Side-chain choices for a minibinder against ThiS

The target is the thiamine biosynthesis protein ThiS from Piscirickettsiaceae, a small sulfur carrier. The site spans strand and loop residues in the middle of its chain, the start of a helix and the C-terminal tail, mixing exposed hydrophobic side chains with charged ones.

Target sequence: MTTISVRINDEIMTLPCGLSISELLTQLDYQQQNFAVALNETFVPRSQHATTPIQADDSIEIVAPMQGG

The starting binder, 80 residues long: SDLSAEQVGRRVVELLEERGLLRGPGENLQRAVTEIMRMYRREGISMEELKRGAAELFEVFKSIIASEEEFIEIVAEVAR

Computed backbone of the complex, before any changes:
Amino acid sequence: MTTISVRINDEIMTLPCGLSISELLTQLDYQQQNFAVALNETFVPRSQHATTPIQADDSIEIVAPMQGG
Amino acid sequence: SDLSAEQVGRRVVELLEERGLLRGPGENLQRAVTEIMRMYRREGISMEELKRGAAELFEVFKSIIASEEEFIEIVAEVAR
Repeated sequence: MTTISVRINDEIMTLPCGLSISELLTQLDYQQQNFAVALNETFVPRSQHATTPIQADDSIEIVAPMQGG
Repeated sequence: SDLSAEQVGRRVVELLEERGLLRGPGENLQRAVTEIMRMYRREGISMEELKRGAAELFEVFKSIIASEEEFIEIVAEVAR
């Protein structure tokens, strides 16, 4: 199995190659819709999650509002 | 526009605060707006597509943004 290293919210993770953003979110158990996703500092609309591949050394940010603001 | 994507993100949050439309800390919202602006500039999307992205951000941040319409128009205004 070929794996890649990516940065997710400033932590390095090892993933199988070939995942899309939607597949990553499923693996990380993001079941709710209260987040925004950026890939390499650029927003990824929800309609594009399933068709956006993750590549080695990608930087992924999953952003949610802060409670109690 | 003359502002960098980061400056747009900061300016949007500043305007929300000035107009009393922000109910919590704006740091994550500022980052998200910055990222939408990078999409707008890098991909050359239309102003209408930018506004749809802003509406998507409102759905994420509605606990701290008082008005969707005002937020979208502020994003569009600063982006021009």

Nothing here has been assayed, so all structures and effects on binding are a model's predictions. The binder meets the target through its second and third helices. Each step makes one binder mutation and compares it with the parent sequence, meaning the best design up to that point.

The first step, p.Pro25Thr, is predicted to be tolerated, with no real change. Binder Pro25 lies in a loop and has no steady contact with the target, and threonine only grazes target Met66. So marginal a contact probably adds little, and proline stays.

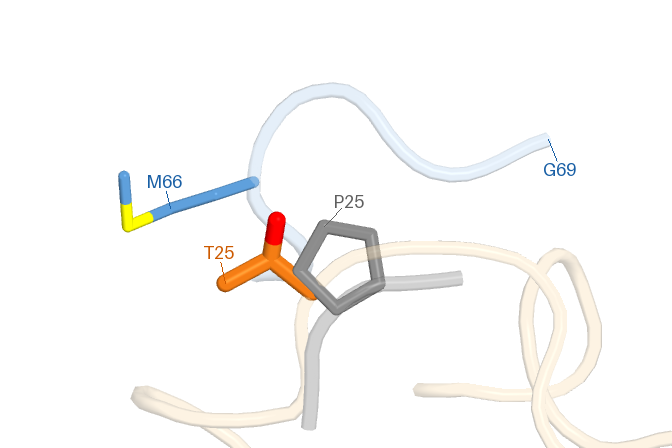
Binder p.Pro25Thr, with the old side chain in gray, the new one in orange, and target Met66 and Gly69 in blue. In every panel, a dashed line is a polar contact in that particular model; the text goes by what most predictions agree on, which may be fewer bonds.

Next, p.Met39Val is strongly disfavored by the calculation. On binder helix 2, Met39 rests against target Thr42, Phe43 and Pro45, whereas the valine variant cannot be placed reliably on the target. A short, beta-branched side chain may fail to reach this patch, and it also suits a helix less well.

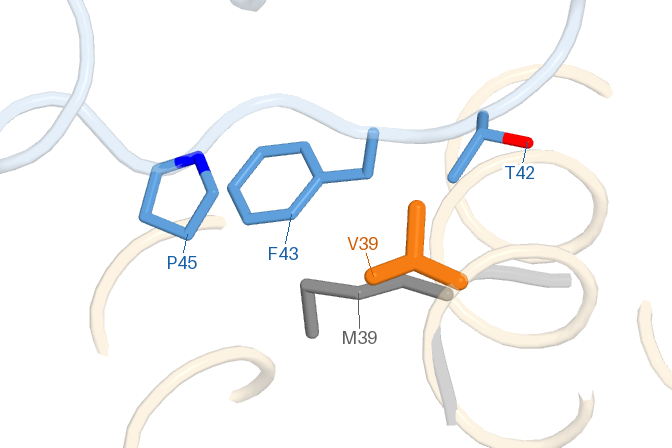
The p.Met39Val variant laid onto the earlier design's pose, with target Thr42, Phe43 and Pro45.

At the same position, p.Met39Phe comes out behind in the prediction. Again the binding geometry is uncertain, so there are no dependable new contacts to interpret. The rigid ring may fit the patch less well than flexible methionine, which stays.

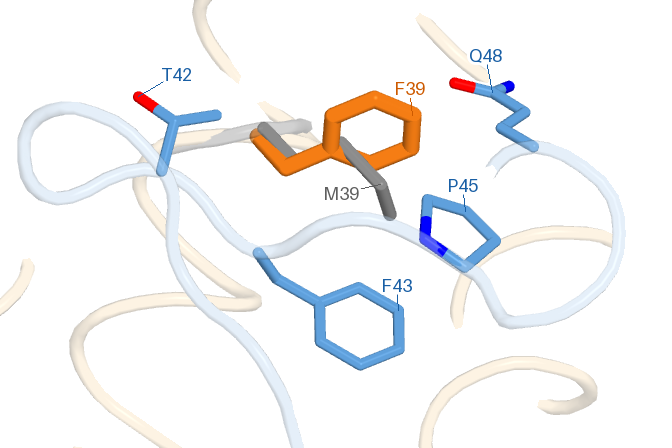
Binder p.Met39Phe with target Thr42, Phe43, Pro45 and Gln48.

With p.Arg38Asn, the design comes out far ahead in the prediction and becomes the parent sequence. Arg38, on binder helix 2, lies against target Glu41, forms a salt bridge with it and hydrogen-bonds to its backbone. Asparagine keeps the packing and the hydrogen bond without the salt bridge. The contacts alone do not explain so large a gain, though a shorter side chain may make that bond at less cost in flexibility.

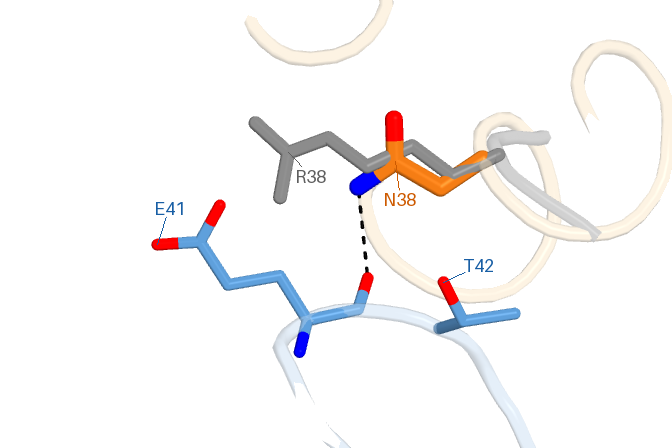
Binder p.Arg38Asn beside target Glu41 and Thr42.

The mutation p.Met39Trp is favored by the calculation and is carried forward. Tryptophan covers the same target residues as methionine: Thr42, Phe43 and Pro45. Its broad indole plausibly covers them more fully, outweighing a lost contact between binder Asn28 and target Val63. Given the phenylalanine result, aromatic character alone is not the explanation.

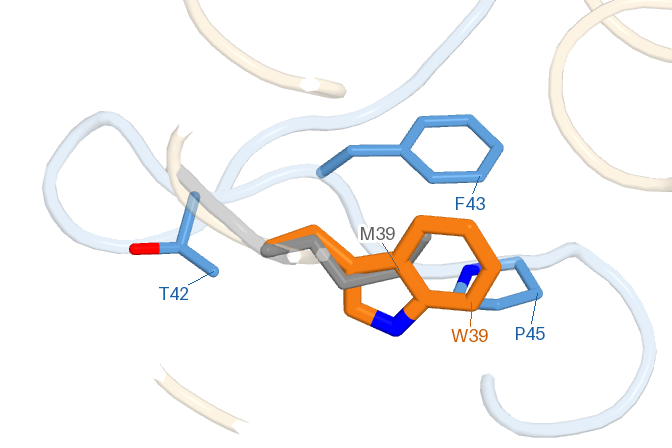
Binder p.Met39Trp against target Thr42, Phe43 and Pro45.

On helix 3, p.Gly53Met is predicted to be severely damaging. Binder Gly53 only brushes target Phe43, while methionine reaches both Phe43 and Pro45, and binder Asn28 regains target Val63. Added contact need not help. Binder Trp39 already occupies that patch, so a long side chain may crowd a space that glycine leaves open.

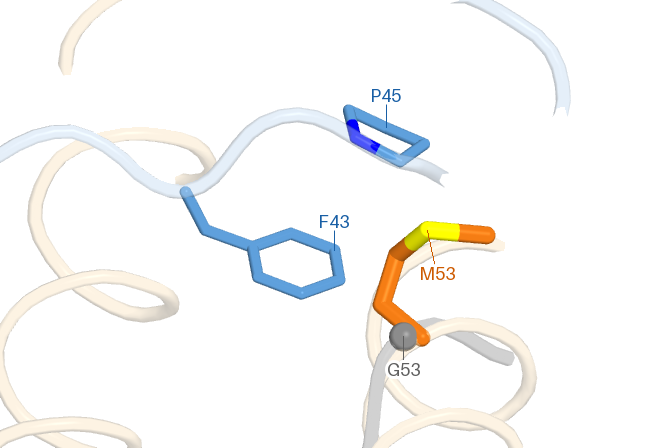
Binder p.Gly53Met with target Phe43 and Pro45.

The calculation is essentially indifferent to p.Ile36Leu. Either isomer, projecting from binder helix 2, lies against target Phe43, which probably explains the similar result. Binder Arg42 loses its hydrogen bond to the backbone of target Asn40 at no evident cost. The parent sequence keeps isoleucine.

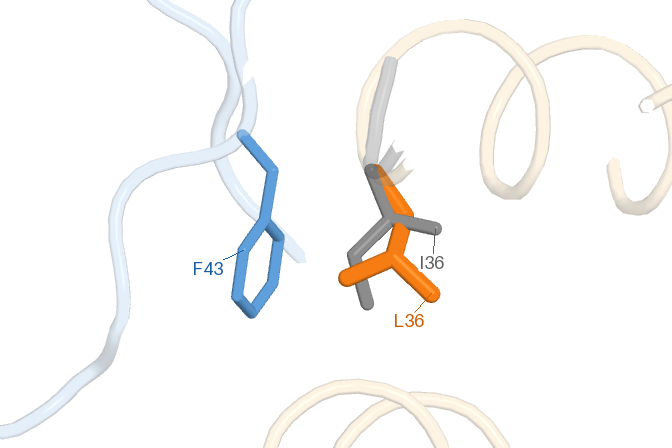
Binder p.Ile36Leu next to target Phe43.

The next step, p.Glu27Ala, comes out level in the prediction and is not kept. Neither side chain at this helix 2 position engages the target consistently, so the binder's carboxylate here appears dispensable.

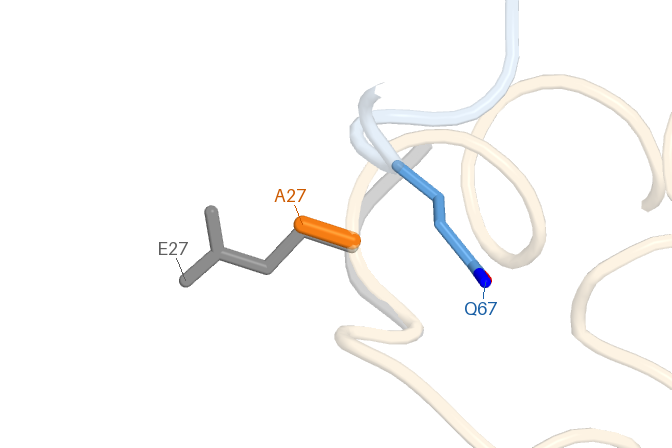
Binder p.Glu27Ala, shown with target Gln67.

Putting an amide there, p.Glu27Gln, is also predicted to be neutral. Glutamine finds no lasting partner on the target either. Binder Asn28 picks up target Val63 again, but the parent sequence stays as it is.

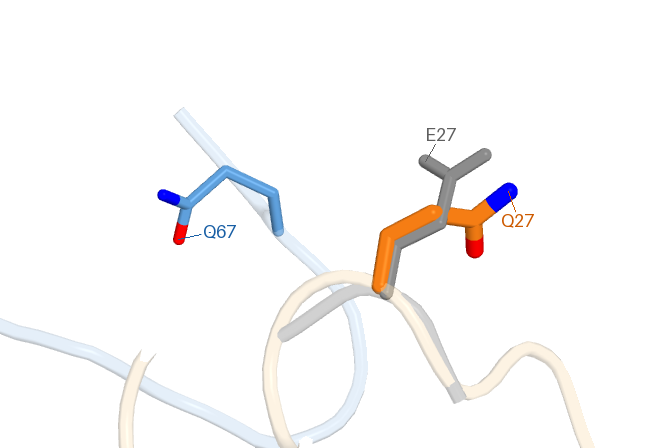
Binder p.Glu27Gln, shown with target Gln67.

Further along helix 2, p.Glu35Leu is predicted to be advantageous and joins the parent sequence. Binder Glu35 sits against target Ala38, Glu41 and Phe43, with its negative charge close to that of target Glu61. Leucine nestles against Ala38, Glu41 and Glu61 itself, and the backbone-to-backbone hydrogen bond with Phe43 survives. The likely benefit is that nonpolar packing replaces charge repulsion. Contact between binder Asn28 and target Val63 also returns.

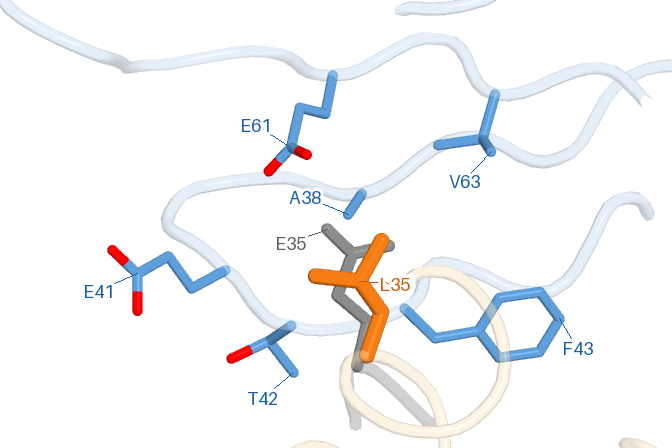
Binder p.Glu35Leu among target Ala38, Glu41, Thr42, Phe43, Glu61 and Val63.

The mutation p.Glu56Ile is disfavored by the calculation. From binder helix 3, Glu56 lies along target Phe43, Pro45 and Arg46 and hydrogen-bonds to the Arg46 backbone. Isoleucine only skims Phe43 and Arg46, and its side chain cannot accept a hydrogen bond. Unlike the glutamate at binder position 35, this one seems well matched to its surroundings, and it stays.

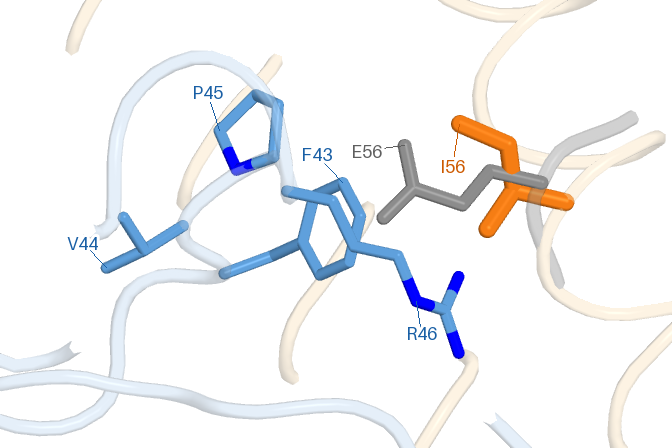
Binder p.Glu56Ile with target Phe43, Val44, Pro45 and Arg46.

For p.Ile36Phe, the prediction is about even with the parent sequence. The ring contacts target Phe43 just as isoleucine does. There is apparently room for it, but no reward for pairing the two aromatics, so it is not adopted.

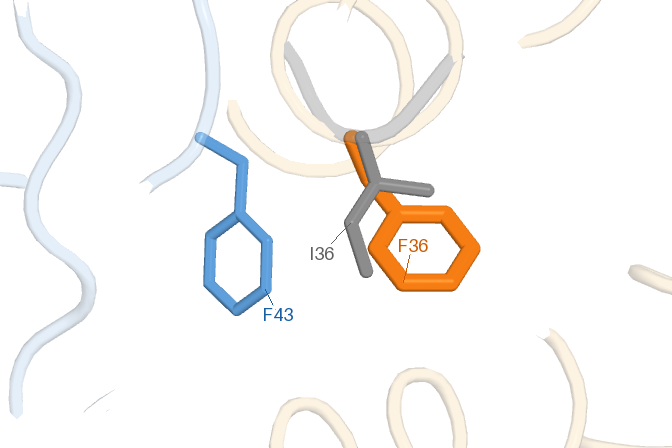
Binder p.Ile36Phe next to target Phe43.

On helix 3, p.Phe61Val comes out behind in the prediction. Binder Phe61 rests on Ala64 and Pro65 of the target's tail, whereas valine meets Met66. Binder Asn28 also moves to Met66, giving up target Val63 and its hydrogen bond to the Ala64 backbone. Binder Val60 gains target Ala36 and Val63, evidently without compensating. This suggests that the ring helps position the tail.

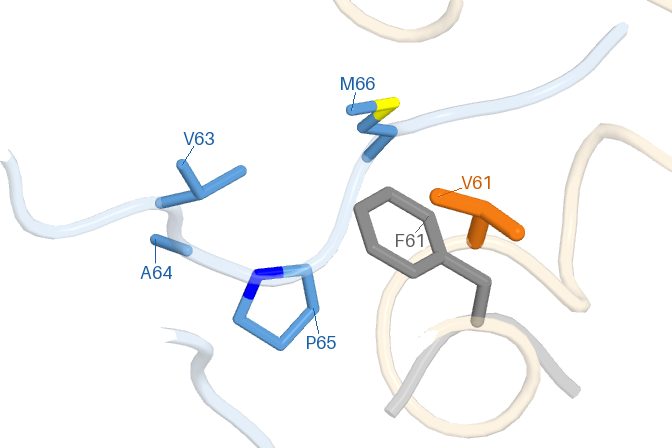
Binder p.Phe61Val with target Val63, Ala64, Pro65 and Met66.

The calculation heavily disfavors p.Arg31Pro. In the parent sequence, binder Arg31 forms a salt bridge with target Glu61, while proline has no steady target contact. Proline also lacks a backbone NH and may distort helix 2, so the penalty cannot be assigned to charge alone. Elsewhere, binder Asn28 loses target Val63, and a new salt bridge from binder Arg42 to target Glu41 does not rescue the variant.

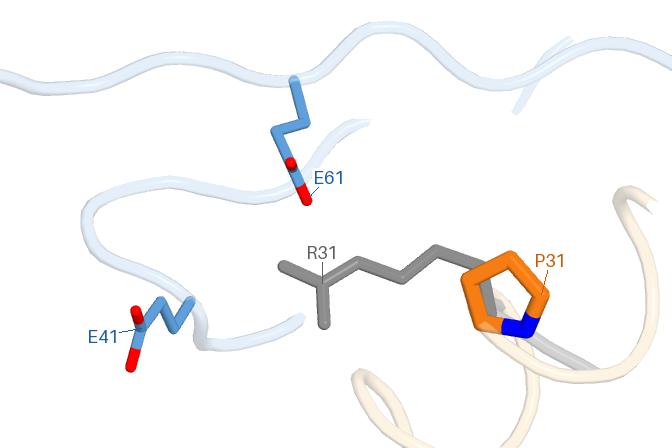
Binder p.Arg31Pro with target Glu41 and Glu61.

With p.Ile36Tyr, the design falls far behind in the prediction. Tyrosine still touches target Phe43, now joined by binder Leu57. Binder Arg42 loses its bond to the target Asn40 backbone, but that also happens with the tolerated leucine at position 36. Since phenylalanine is accepted, the added hydroxyl may be too long or too polar for this space.

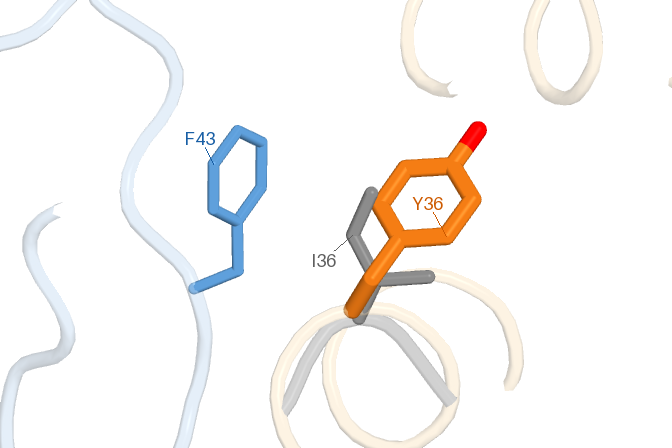
Binder p.Ile36Tyr next to target Phe43.

Early in helix 2, p.Asn28Glu is predicted to be tolerated, without gain. Binder Asn28 contacts target Val63 and hydrogen-bonds to the backbones of Ala64 and Gln67. Glutamate lies against Val63 and Ala64 but makes neither bond. Those bonds may be worth little on a tail where water can compete for them. Asparagine stays.

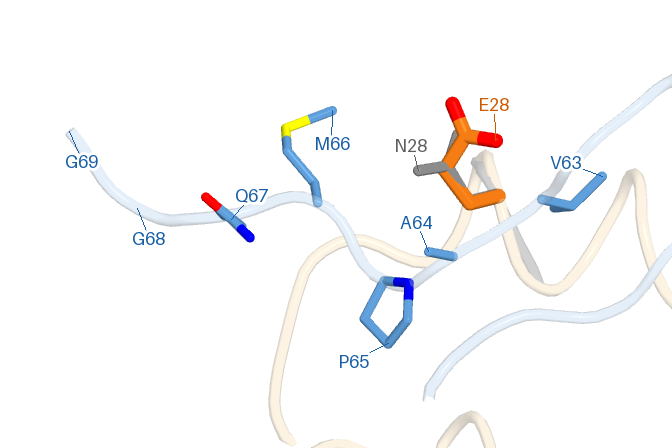
Binder p.Asn28Glu along the target's tail, Val63 through Gly69.

The mutation p.Phe61Ile is predicted to be highly damaging. Like valine, isoleucine trades target Ala64 and Pro65 for Met66, while binder Val60 gains target Ala36 and Val63. Binder Asn28 loses target Val63 and its bond to Ala64, and binder Glu56 loses target Pro45. Hydrophobicity alone seems insufficient here, since neither branched side chain reproduces the ring's contacts.

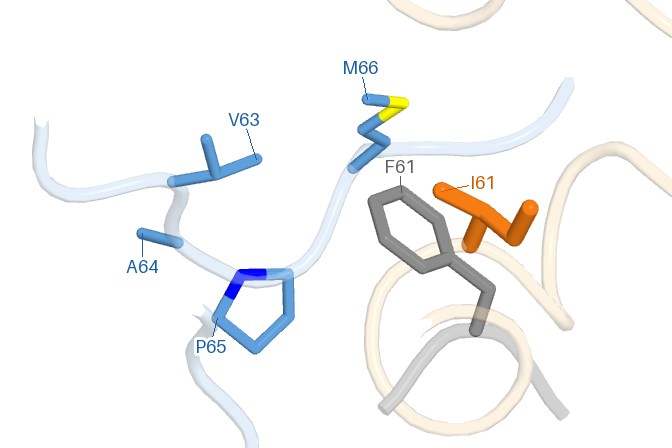
Binder p.Phe61Ile with target Val63, Ala64, Pro65 and Met66.

Next, p.Asn28Ser leaves the prediction essentially unchanged and is not kept. Serine retains the hydrogen bond to the target Ala64 backbone but drops the Val63 and Gln67 contacts, while binder Arg31 gains packing against target Glu61. Binder position 28 again appears permissive.

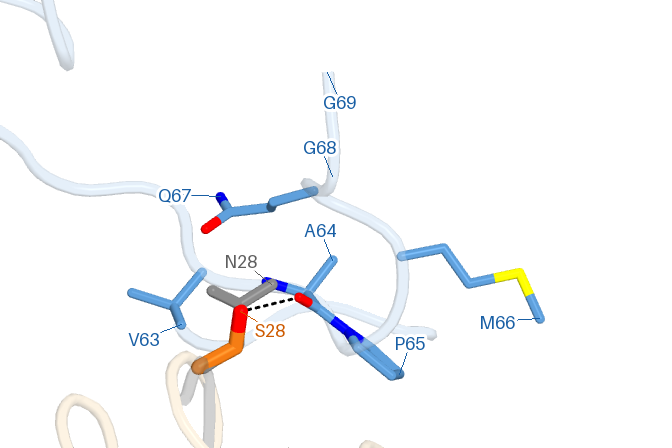
Binder p.Asn28Ser along the target's tail, Val63 through Gly69.

The mutation p.Ile36Trp is strongly disfavored by the calculation. As with tyrosine, contact with target Phe43 persists, binder Leu57 joins in, and binder Arg42 loses its bond to target Asn40. These contacts do not account for the size of the penalty, but the series suggests a space that holds nothing larger than phenylalanine.

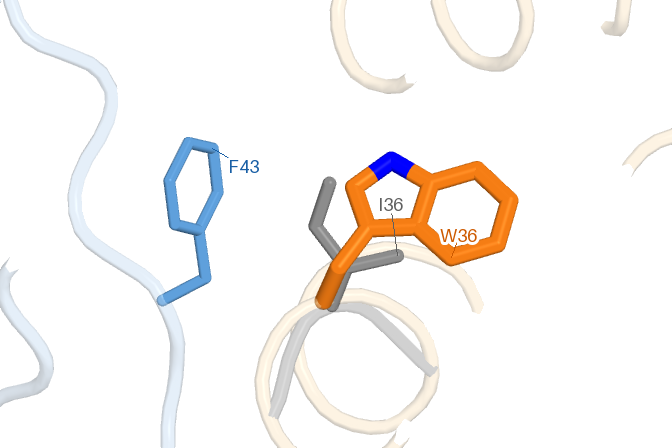
Binder p.Ile36Trp next to target Phe43.

The best design overall carries p.Glu35Leu, p.Arg38Asn and p.Met39Trp. It comes out far ahead of the start in the prediction, and its interface is modelled with confidence.

Final sequence: SDLSAEQVGRRVVELLEERGLLRGPGENLQRAVTLIMNWYRREGISMEELKRGAAELFEVFKSIIASEEEFIEIVAEVAR

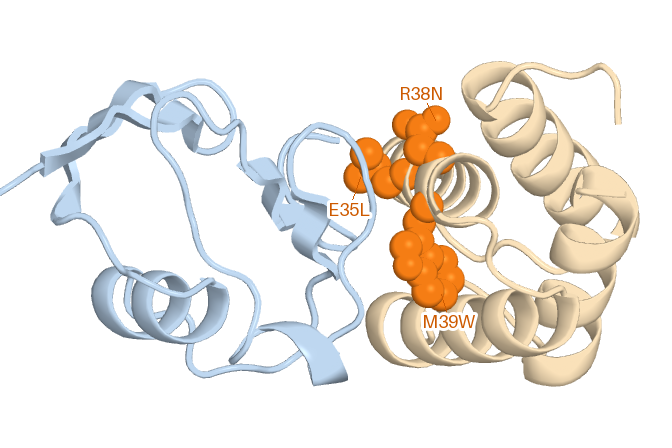
The whole final complex, with the target in pale blue, the binder in pale orange and side chains that differ from the start as orange spheres.

Against this target, the predictions favor a binder that covers the patch around target Phe43 and Pro45 while supporting the tail. On binder helix 2, that means broad tryptophan at 39, compact asparagine at 38 to bond with the target Glu41 backbone, and nonpolar leucine at 35 beside target Glu61. Binder Arg31 pairs with that same glutamate, and binder Arg42 hydrogen-bonds to target Asn40 and Thr42, though the worth of these arginine contacts is not isolated. On helix 3, the predictions favor Glu56 for the target Arg46 backbone and Phe61 for target Ala64 and Pro65. Binder position 36 accepts isoleucine, leucine or phenylalanine, while 25, 27 and 28 tolerate the mutations tried.

In the binder, the predictions argue against valine or phenylalanine at 39, an acid at 35, tyrosine or tryptophan at 36, proline at 31, a long side chain in place of Gly53, and beta-branched residues at 56 or 61.